Target, a kynurenine formamidase from Micrococcales: MRFIDISPAVRADTPVWPGDTGFGLNPKWSIDAGDSVTVGTVTTTTHVGAHIDAPSHIVAGAPPISGIPLDACVGPCLVLDVSELVDRAASPHGQPPLHAVRARIERLGLTGPVERLLLRHSTAPPSTWDPDLPGVDPALMRWFAAQGGRLMGLDIASFDPAESTELRCHREAIARGVVLLEGLDLSAAPEGEGELIALPLAWADADASPVRAVLRLP

Starting minibinder: DDEIERPVPADSWWGQYLRQKAEEFARKNGFDAEAAEALWQRALQNPDLLVKFSSLEAFLEALRS

The target site combines a loop stretch, Val59 to Pro63, with helices bearing Arg102, Arg142, Arg168, Arg171 and Arg176. Every structure and change in binding described here is computed, and none has been measured. Each step mutates the working design, the best binder so far, and is compared with it.

What happens when binder Leu50 goes to Arg and Phe53 to Val? Leu50 rests on target Ala175, and the backbone of Phe53 hydrogen-bonds to target Arg171. The pair is predicted to impair binding severely, and no reliable complex emerges. An added positive charge may be unwelcome among the target's arginines, though either mutation could be responsible.

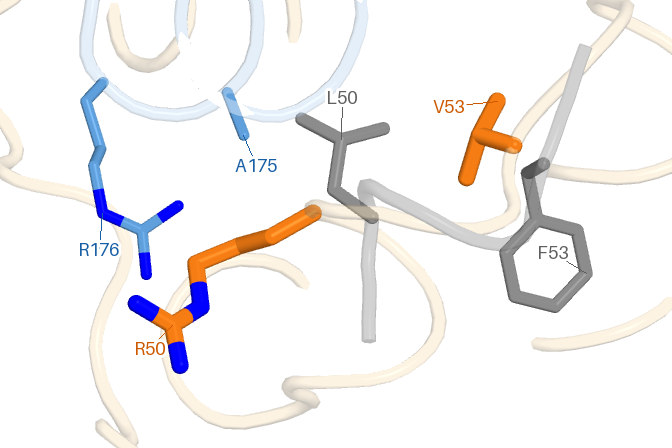
Leu50 to Arg and Phe53 to Val near target Ala175 and Arg176, with old side chains gray, new ones orange and target residues blue. These views use one predicted model apiece and draw its polar contacts as dashes; some don't hold up in repeat predictions, and the text doesn't count them.

How do Ile4 to Tyr and Lys52 to Glu fare? Ile4 only grazes target Ala146, and Lys52 has no lasting partner. Predicted affinity is higher, and both mutations enter the working design. Tyr4 lies against target Trp143 and hydrogen-bonds to Arg102, while Glu52 forms a salt bridge with target Arg168. Both the added ring and the charge reversal plausibly contribute.

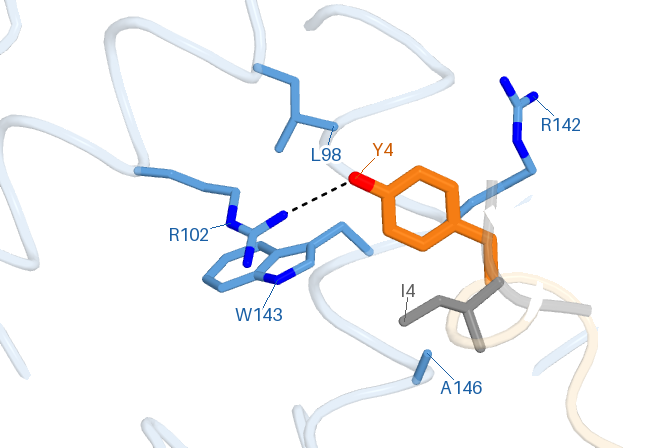
Ile4 to Tyr beside target Leu98, Arg102, Arg142, Trp143 and Ala146.

What about Tyr17 to His with Phe53 to Gln? Tyr17 hydrogen-bonds to the backbone of target Gly61 and covers Ala62 and Pro63, while the Phe53 backbone binds target Arg171. The variant underperforms badly in silico and has no dependable placement. Histidine may be too short to replace tyrosine, and losing the Phe53 ring could also unsettle the binder.

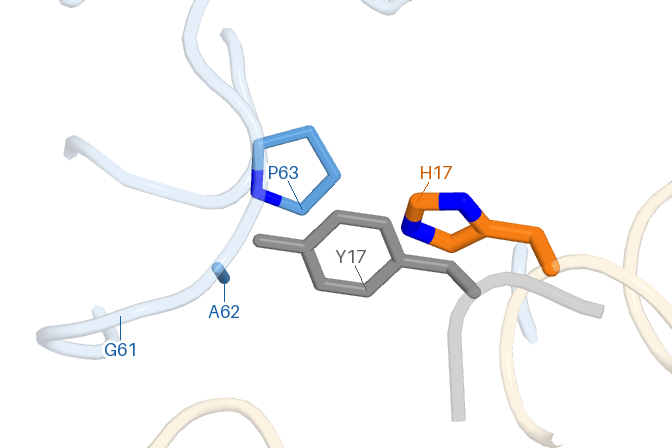
Tyr17 to His, overlaid on the earlier pose, by target Gly61, Ala62 and Pro63.

What follows from Val51 to Gly and Ser54 to Thr? Val51 nestles against target Arg168, Arg171 and Glu172, and Ser54 hydrogen-bonds to target Arg171 and, backbone to backbone, to Ala60. The modelled interaction gets much weaker. Gly51 hardly reaches Arg171, Thr54 keeps only the backbone bond, and Glu52 loses its salt bridge. Glycine probably leaves a gap and loosens its helix.

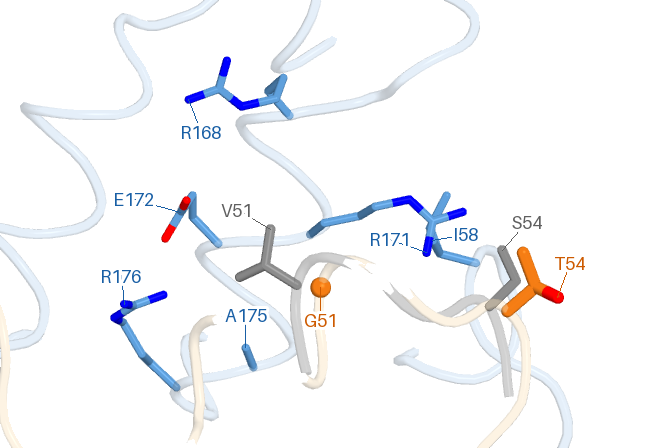
Val51 to Gly and Ser54 to Thr near target Arg168, Arg171 and Glu172.

And Tyr17 to His together with Ser54 to Gly? Tyr17 spans target Gly61 to Pro63, and Ser54 binds target Ala60 and Arg171. This is predicted to be strongly deleterious. His17 touches only Pro63, and Gly54 bonds only to Ala60. A second poor result with His17 suggests that tyrosine's reach matters, although glycine's flexibility may add to the loss.

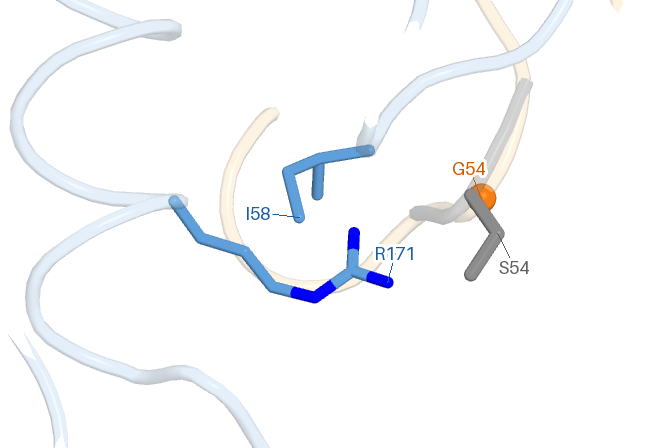
Ser54 to Gly near target Ile58 and Arg171.

What do Asp1 to Ser and Ser54 to Asn do? Asp1 has no regular target contact, while Ser54 bonds to target Ala60 and Arg171. The pair is predicted to be neutral and is not kept. Ser1 stays free, and Asn54 holds Ala60 but releases Arg171, so that hydrogen bond seems dispensable.

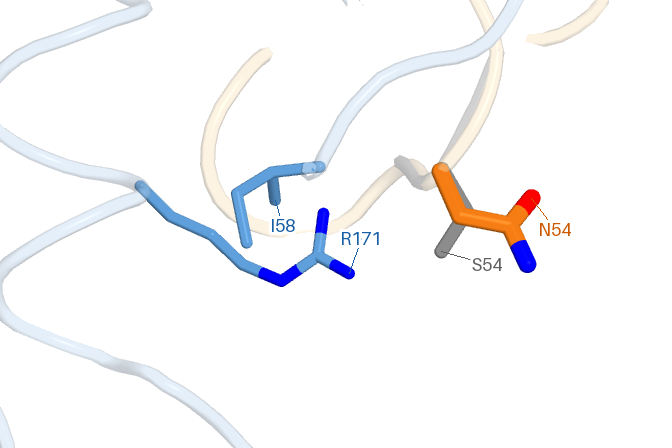
Ser54 to Asn near target Ile58 and Arg171.

Where do Tyr4 to Gln and Glu52 to Tyr lead? Tyr4 engages target Arg102 and Trp143, and Glu52 pairs with target Arg168. Predicted affinity is lower. Gln4 finds no stable partner, Tyr52 merely brushes Arg168, and binder Val51 loses touch with that arginine. Giving up ring packing and a salt bridge together likely explains the decline.

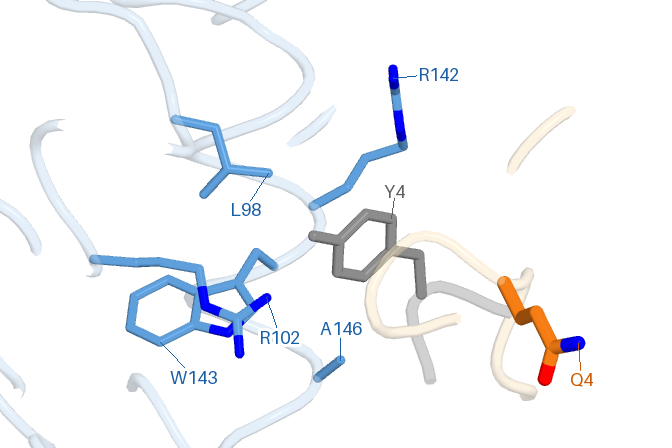
Tyr4 to Gln beside target Leu98, Arg102, Arg142, Trp143 and Ala146.

What comes of Glu3 to Arg and Tyr17 to Asn? Glu3 now forms a salt bridge with target Arg102, and Tyr17 lies along target Gly61 to Pro63. Binding is predicted to be greatly impaired, with no trustworthy pose. Arg3 would be expected to repel its former partner, and Asn17 has no ring to cover the target loop.

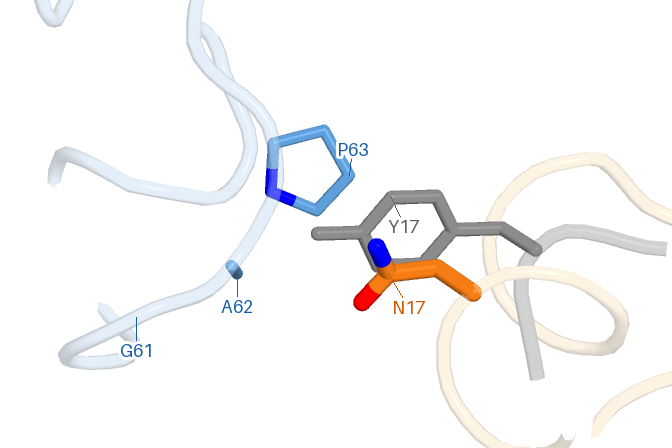
Tyr17 to Asn by target Gly61, Ala62 and Pro63.

How does the binder respond to Asp48 to Thr and Leu56 to Met? Asp48 pairs with target Arg176 but sits near the like-charged Glu172. Leu56 contacts target Val59, Gly61 and Ala62 and shares a backbone hydrogen bond with Ala60. The variant underperforms in silico. Met56 keeps these contacts and Thr48 hydrogen-bonds to Arg176. Binder Glu5 gains a salt bridge to that arginine, while Trp14 and Pro47 slip off it. These mixed changes leave the cause unclear.

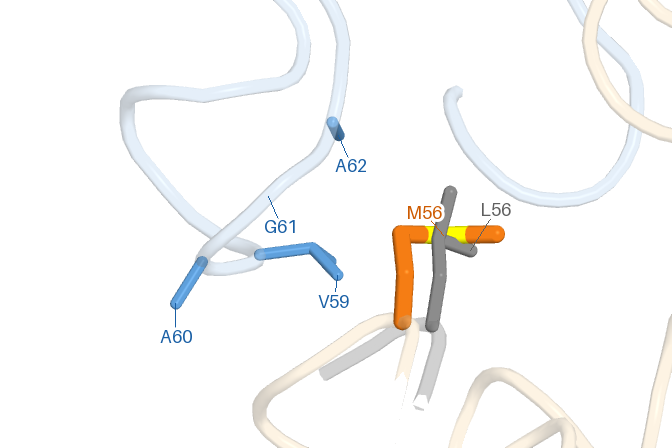
Leu56 to Met against target Val59, Ala60, Gly61 and Ala62.

What if Arg6 goes to Lys and Leu56 to Lys? Arg6 leans on target Ala146, and Leu56 sits against target Val59 to Ala62. Predicted affinity falls steeply, and the binder cannot be placed with certainty. Position 6 keeps its charge, so the likelier culprit is lysine at the uncharged patch facing position 56.

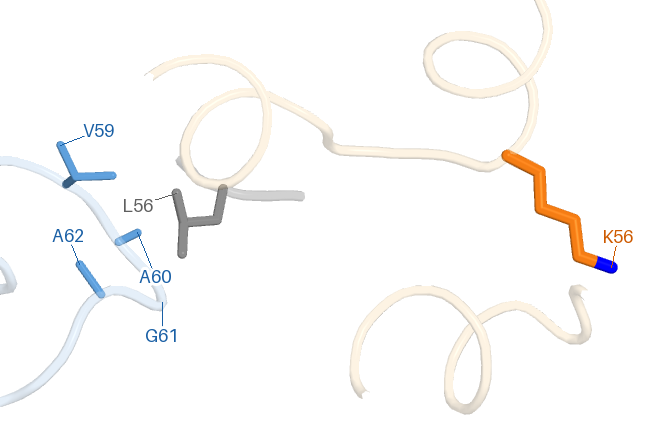
Leu56 to Lys, overlaid on the earlier pose, against target Val59 to Ala62.

What is the effect of Val8 to Leu and Val51 to Glu? Val8 skims target Ala175, and Val51 meets target Arg168, Arg171 and Glu172. The modelled interaction weakens sharply. Leu8 reaches target Arg176 as binder Trp14 leaves it. Glu51 forms salt bridges with target Arg142 and Arg176 but lies close to Glu172. Repulsion and disturbed packing may outweigh the new charge pairs.

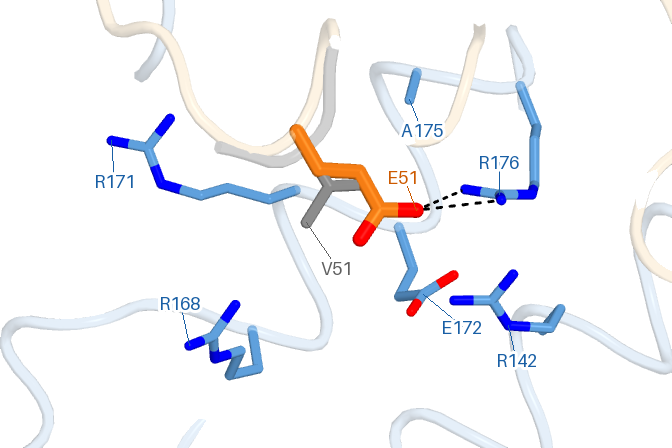
Val51 to Glu among target Arg142, Arg171, Glu172 and Arg176.

How about Leu50 to Phe with Phe53 to Tyr? Leu50 touches target Ala175, and the Phe53 backbone bonds to target Arg171. Predicted affinity is about the same, so the working design stays. Phe50 extends to target Val59 and Ile174, and Tyr53 retains the backbone bond. The gains may be offset elsewhere, since binder Leu56 loses Val59, for example.

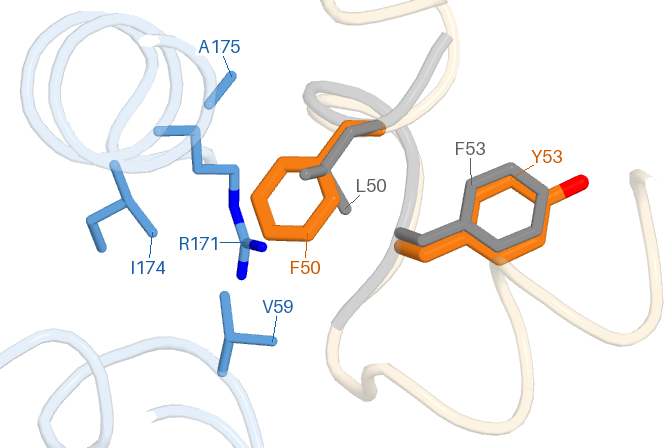
Leu50 to Phe and Phe53 to Tyr near target Val59, Arg171, Ile174 and Ala175.

What results from Val8 to Phe and Val51 to Ala? Val8 lightly touches target Ala175, and Val51 lies against target Arg168, Arg171 and Glu172. The combination is predicted to be highly deleterious. Ala51 keeps only Arg171, and Phe8 settles on target Arg176 and Gly177, while binder Trp14 and Pro47 lose Arg176. Crowding at position 8 and underfilling at 51 are both plausible causes.

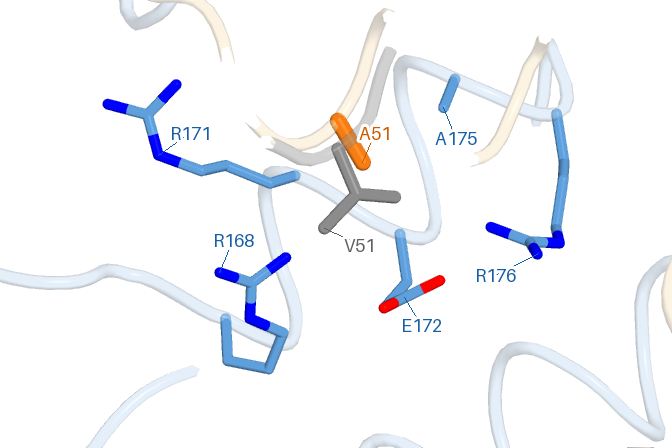
Val51 to Ala beside target Arg168, Arg171 and Glu172.

What happens with Tyr4 to Phe and Glu52 to Gly? Tyr4 contacts target Arg102 and Trp143, and Glu52 bridges to target Arg168. The modelled interaction is essentially unchanged, and neither mutation is adopted. Phe4 lies against target Leu98, Arg142 and Trp143, while Gly52 has no persistent contact. Set beside the Gln4 and Tyr52 variant, this suggests that the ring matters more than its hydroxyl or the salt bridge.

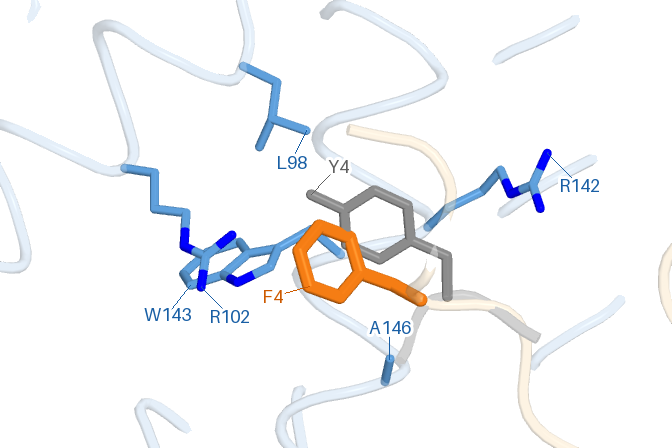
Tyr4 to Phe beside target Leu98, Arg142 and Trp143.

What about Trp14 to Tyr and Ser54 to Gln? Trp14 covers target Pro63 and Ile174 through Gly177, hydrogen-bonding to the backbone of Ile174 and Ala175. Ser54 binds target Ala60 and Arg171. The variant falls far behind in silico and yields no convincing complex. Since the similar Asn54 is tolerated, suspicion falls mainly on losing tryptophan's broad ring and its NH donor.

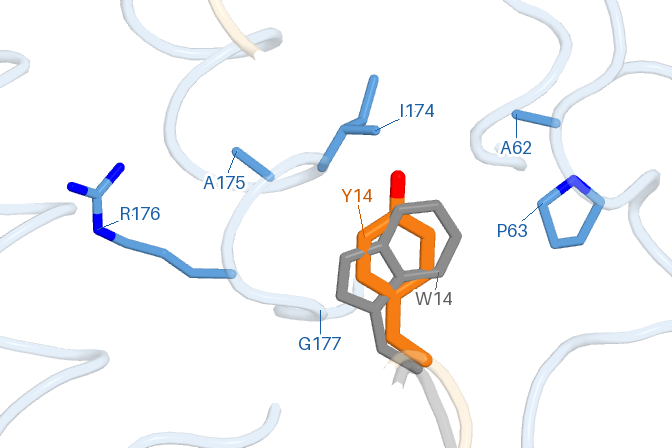
Trp14 to Tyr near target Pro63 and Ile174 to Gly177.

How do Glu5 to Asp and Asp48 to Ser turn out? Glu5 has no consistent partner, and Asp48 pairs with target Arg176 while close to Glu172. They are predicted to improve binding, and both join the working design. Asp5 takes over the salt bridge, and Ser48 hydrogen-bonds to Arg176. Relief of repulsion from Glu172 may help, but the earlier Thr48 variant also removes that charge and underperforms, so neither mutation can claim the gain alone.

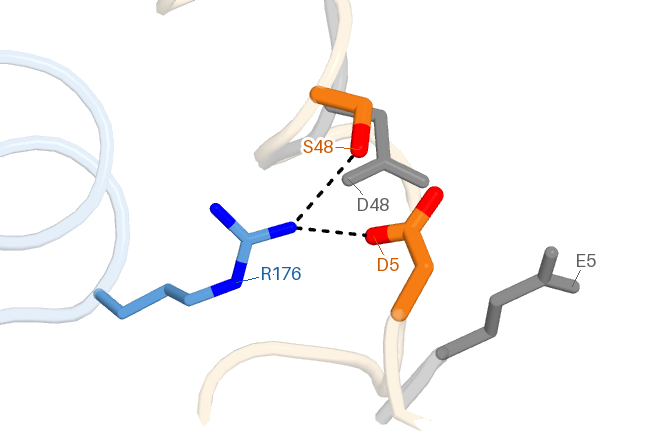
Glu5 to Asp and Asp48 to Ser around target Arg176.

What follows from Arg6 to Met and Pro47 to Leu? Arg6 rests on target Ala146, and Pro47 on target Ala175 and Arg176. Predicted affinity is far lower. Met6 scarcely meets Ala146, Leu47 keeps only Ala175, and binder Trp13 and Trp14 lose hydrogen bonds to the backbone of target Gly177 and Ala175, respectively. Replacing the rigid proline may shift the binder, though Met6 could share the blame.

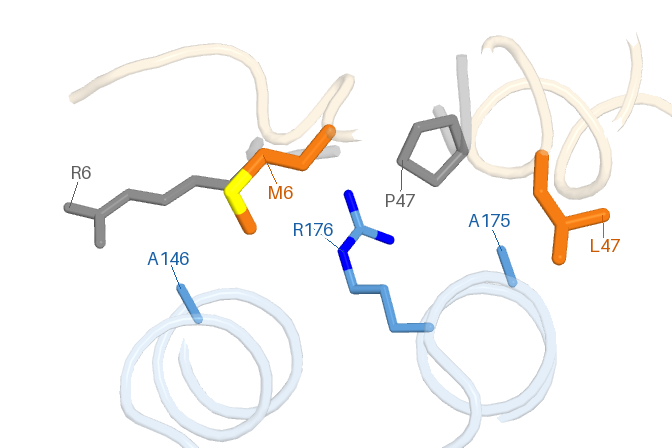
Arg6 to Met and Pro47 to Leu near target Ala146, Ala175 and Arg176.

The best design overall carries Ile4 to Tyr, Glu5 to Asp, Asp48 to Ser and Lys52 to Glu. It outperforms the starting binder in silico, and its interface is predicted with confidence.

Final minibinder: DDEYDRPVPADSWWGQYLRQKAEEFARKNGFDAEAAEALWQRALQNPSLLVEFSSLEAFLEALRS

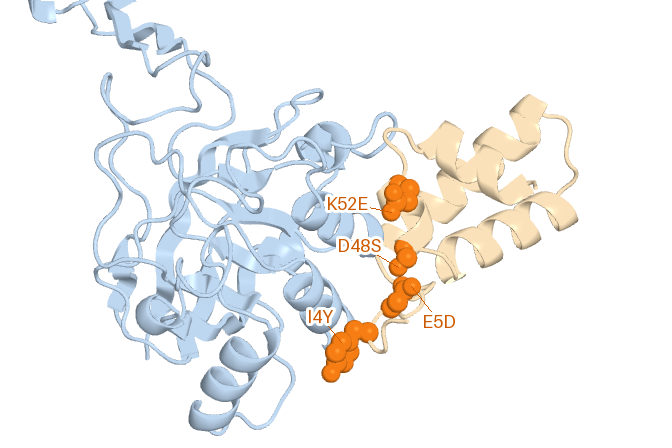
The final complex, with the target pale blue, the binder pale orange and side chains that differ from the start as orange spheres.

What does this target want from a binder? The predictions favor aromatic residues that combine packing with hydrogen bonds to the target's backbone: Trp13 at Gly177, Trp14 at Ile174 and Ala175, and Tyr17 at Gly61. They also favor Tyr or Phe at binder position 4, against target Trp143. Binder Pro47, Val51 and Leu56 supply close nonpolar contacts, while the backbone at positions 54 and 56 bonds to target Ala60. Position 50 appears to accept Leu or Phe, and position 53 Phe or Tyr.

Around this core, the predictions favor binder Asp5 with Ser48 at target Arg176, and Glu52 at target Arg168, although that last bridge appears optional. Because every mutation comes in a pair, the warnings are inferences: avoid smaller side chains at binder positions 14, 17 and 51, extra bulk at 8, positive charge at 3, 50 or 56, and an acid at 51 beside target Glu172.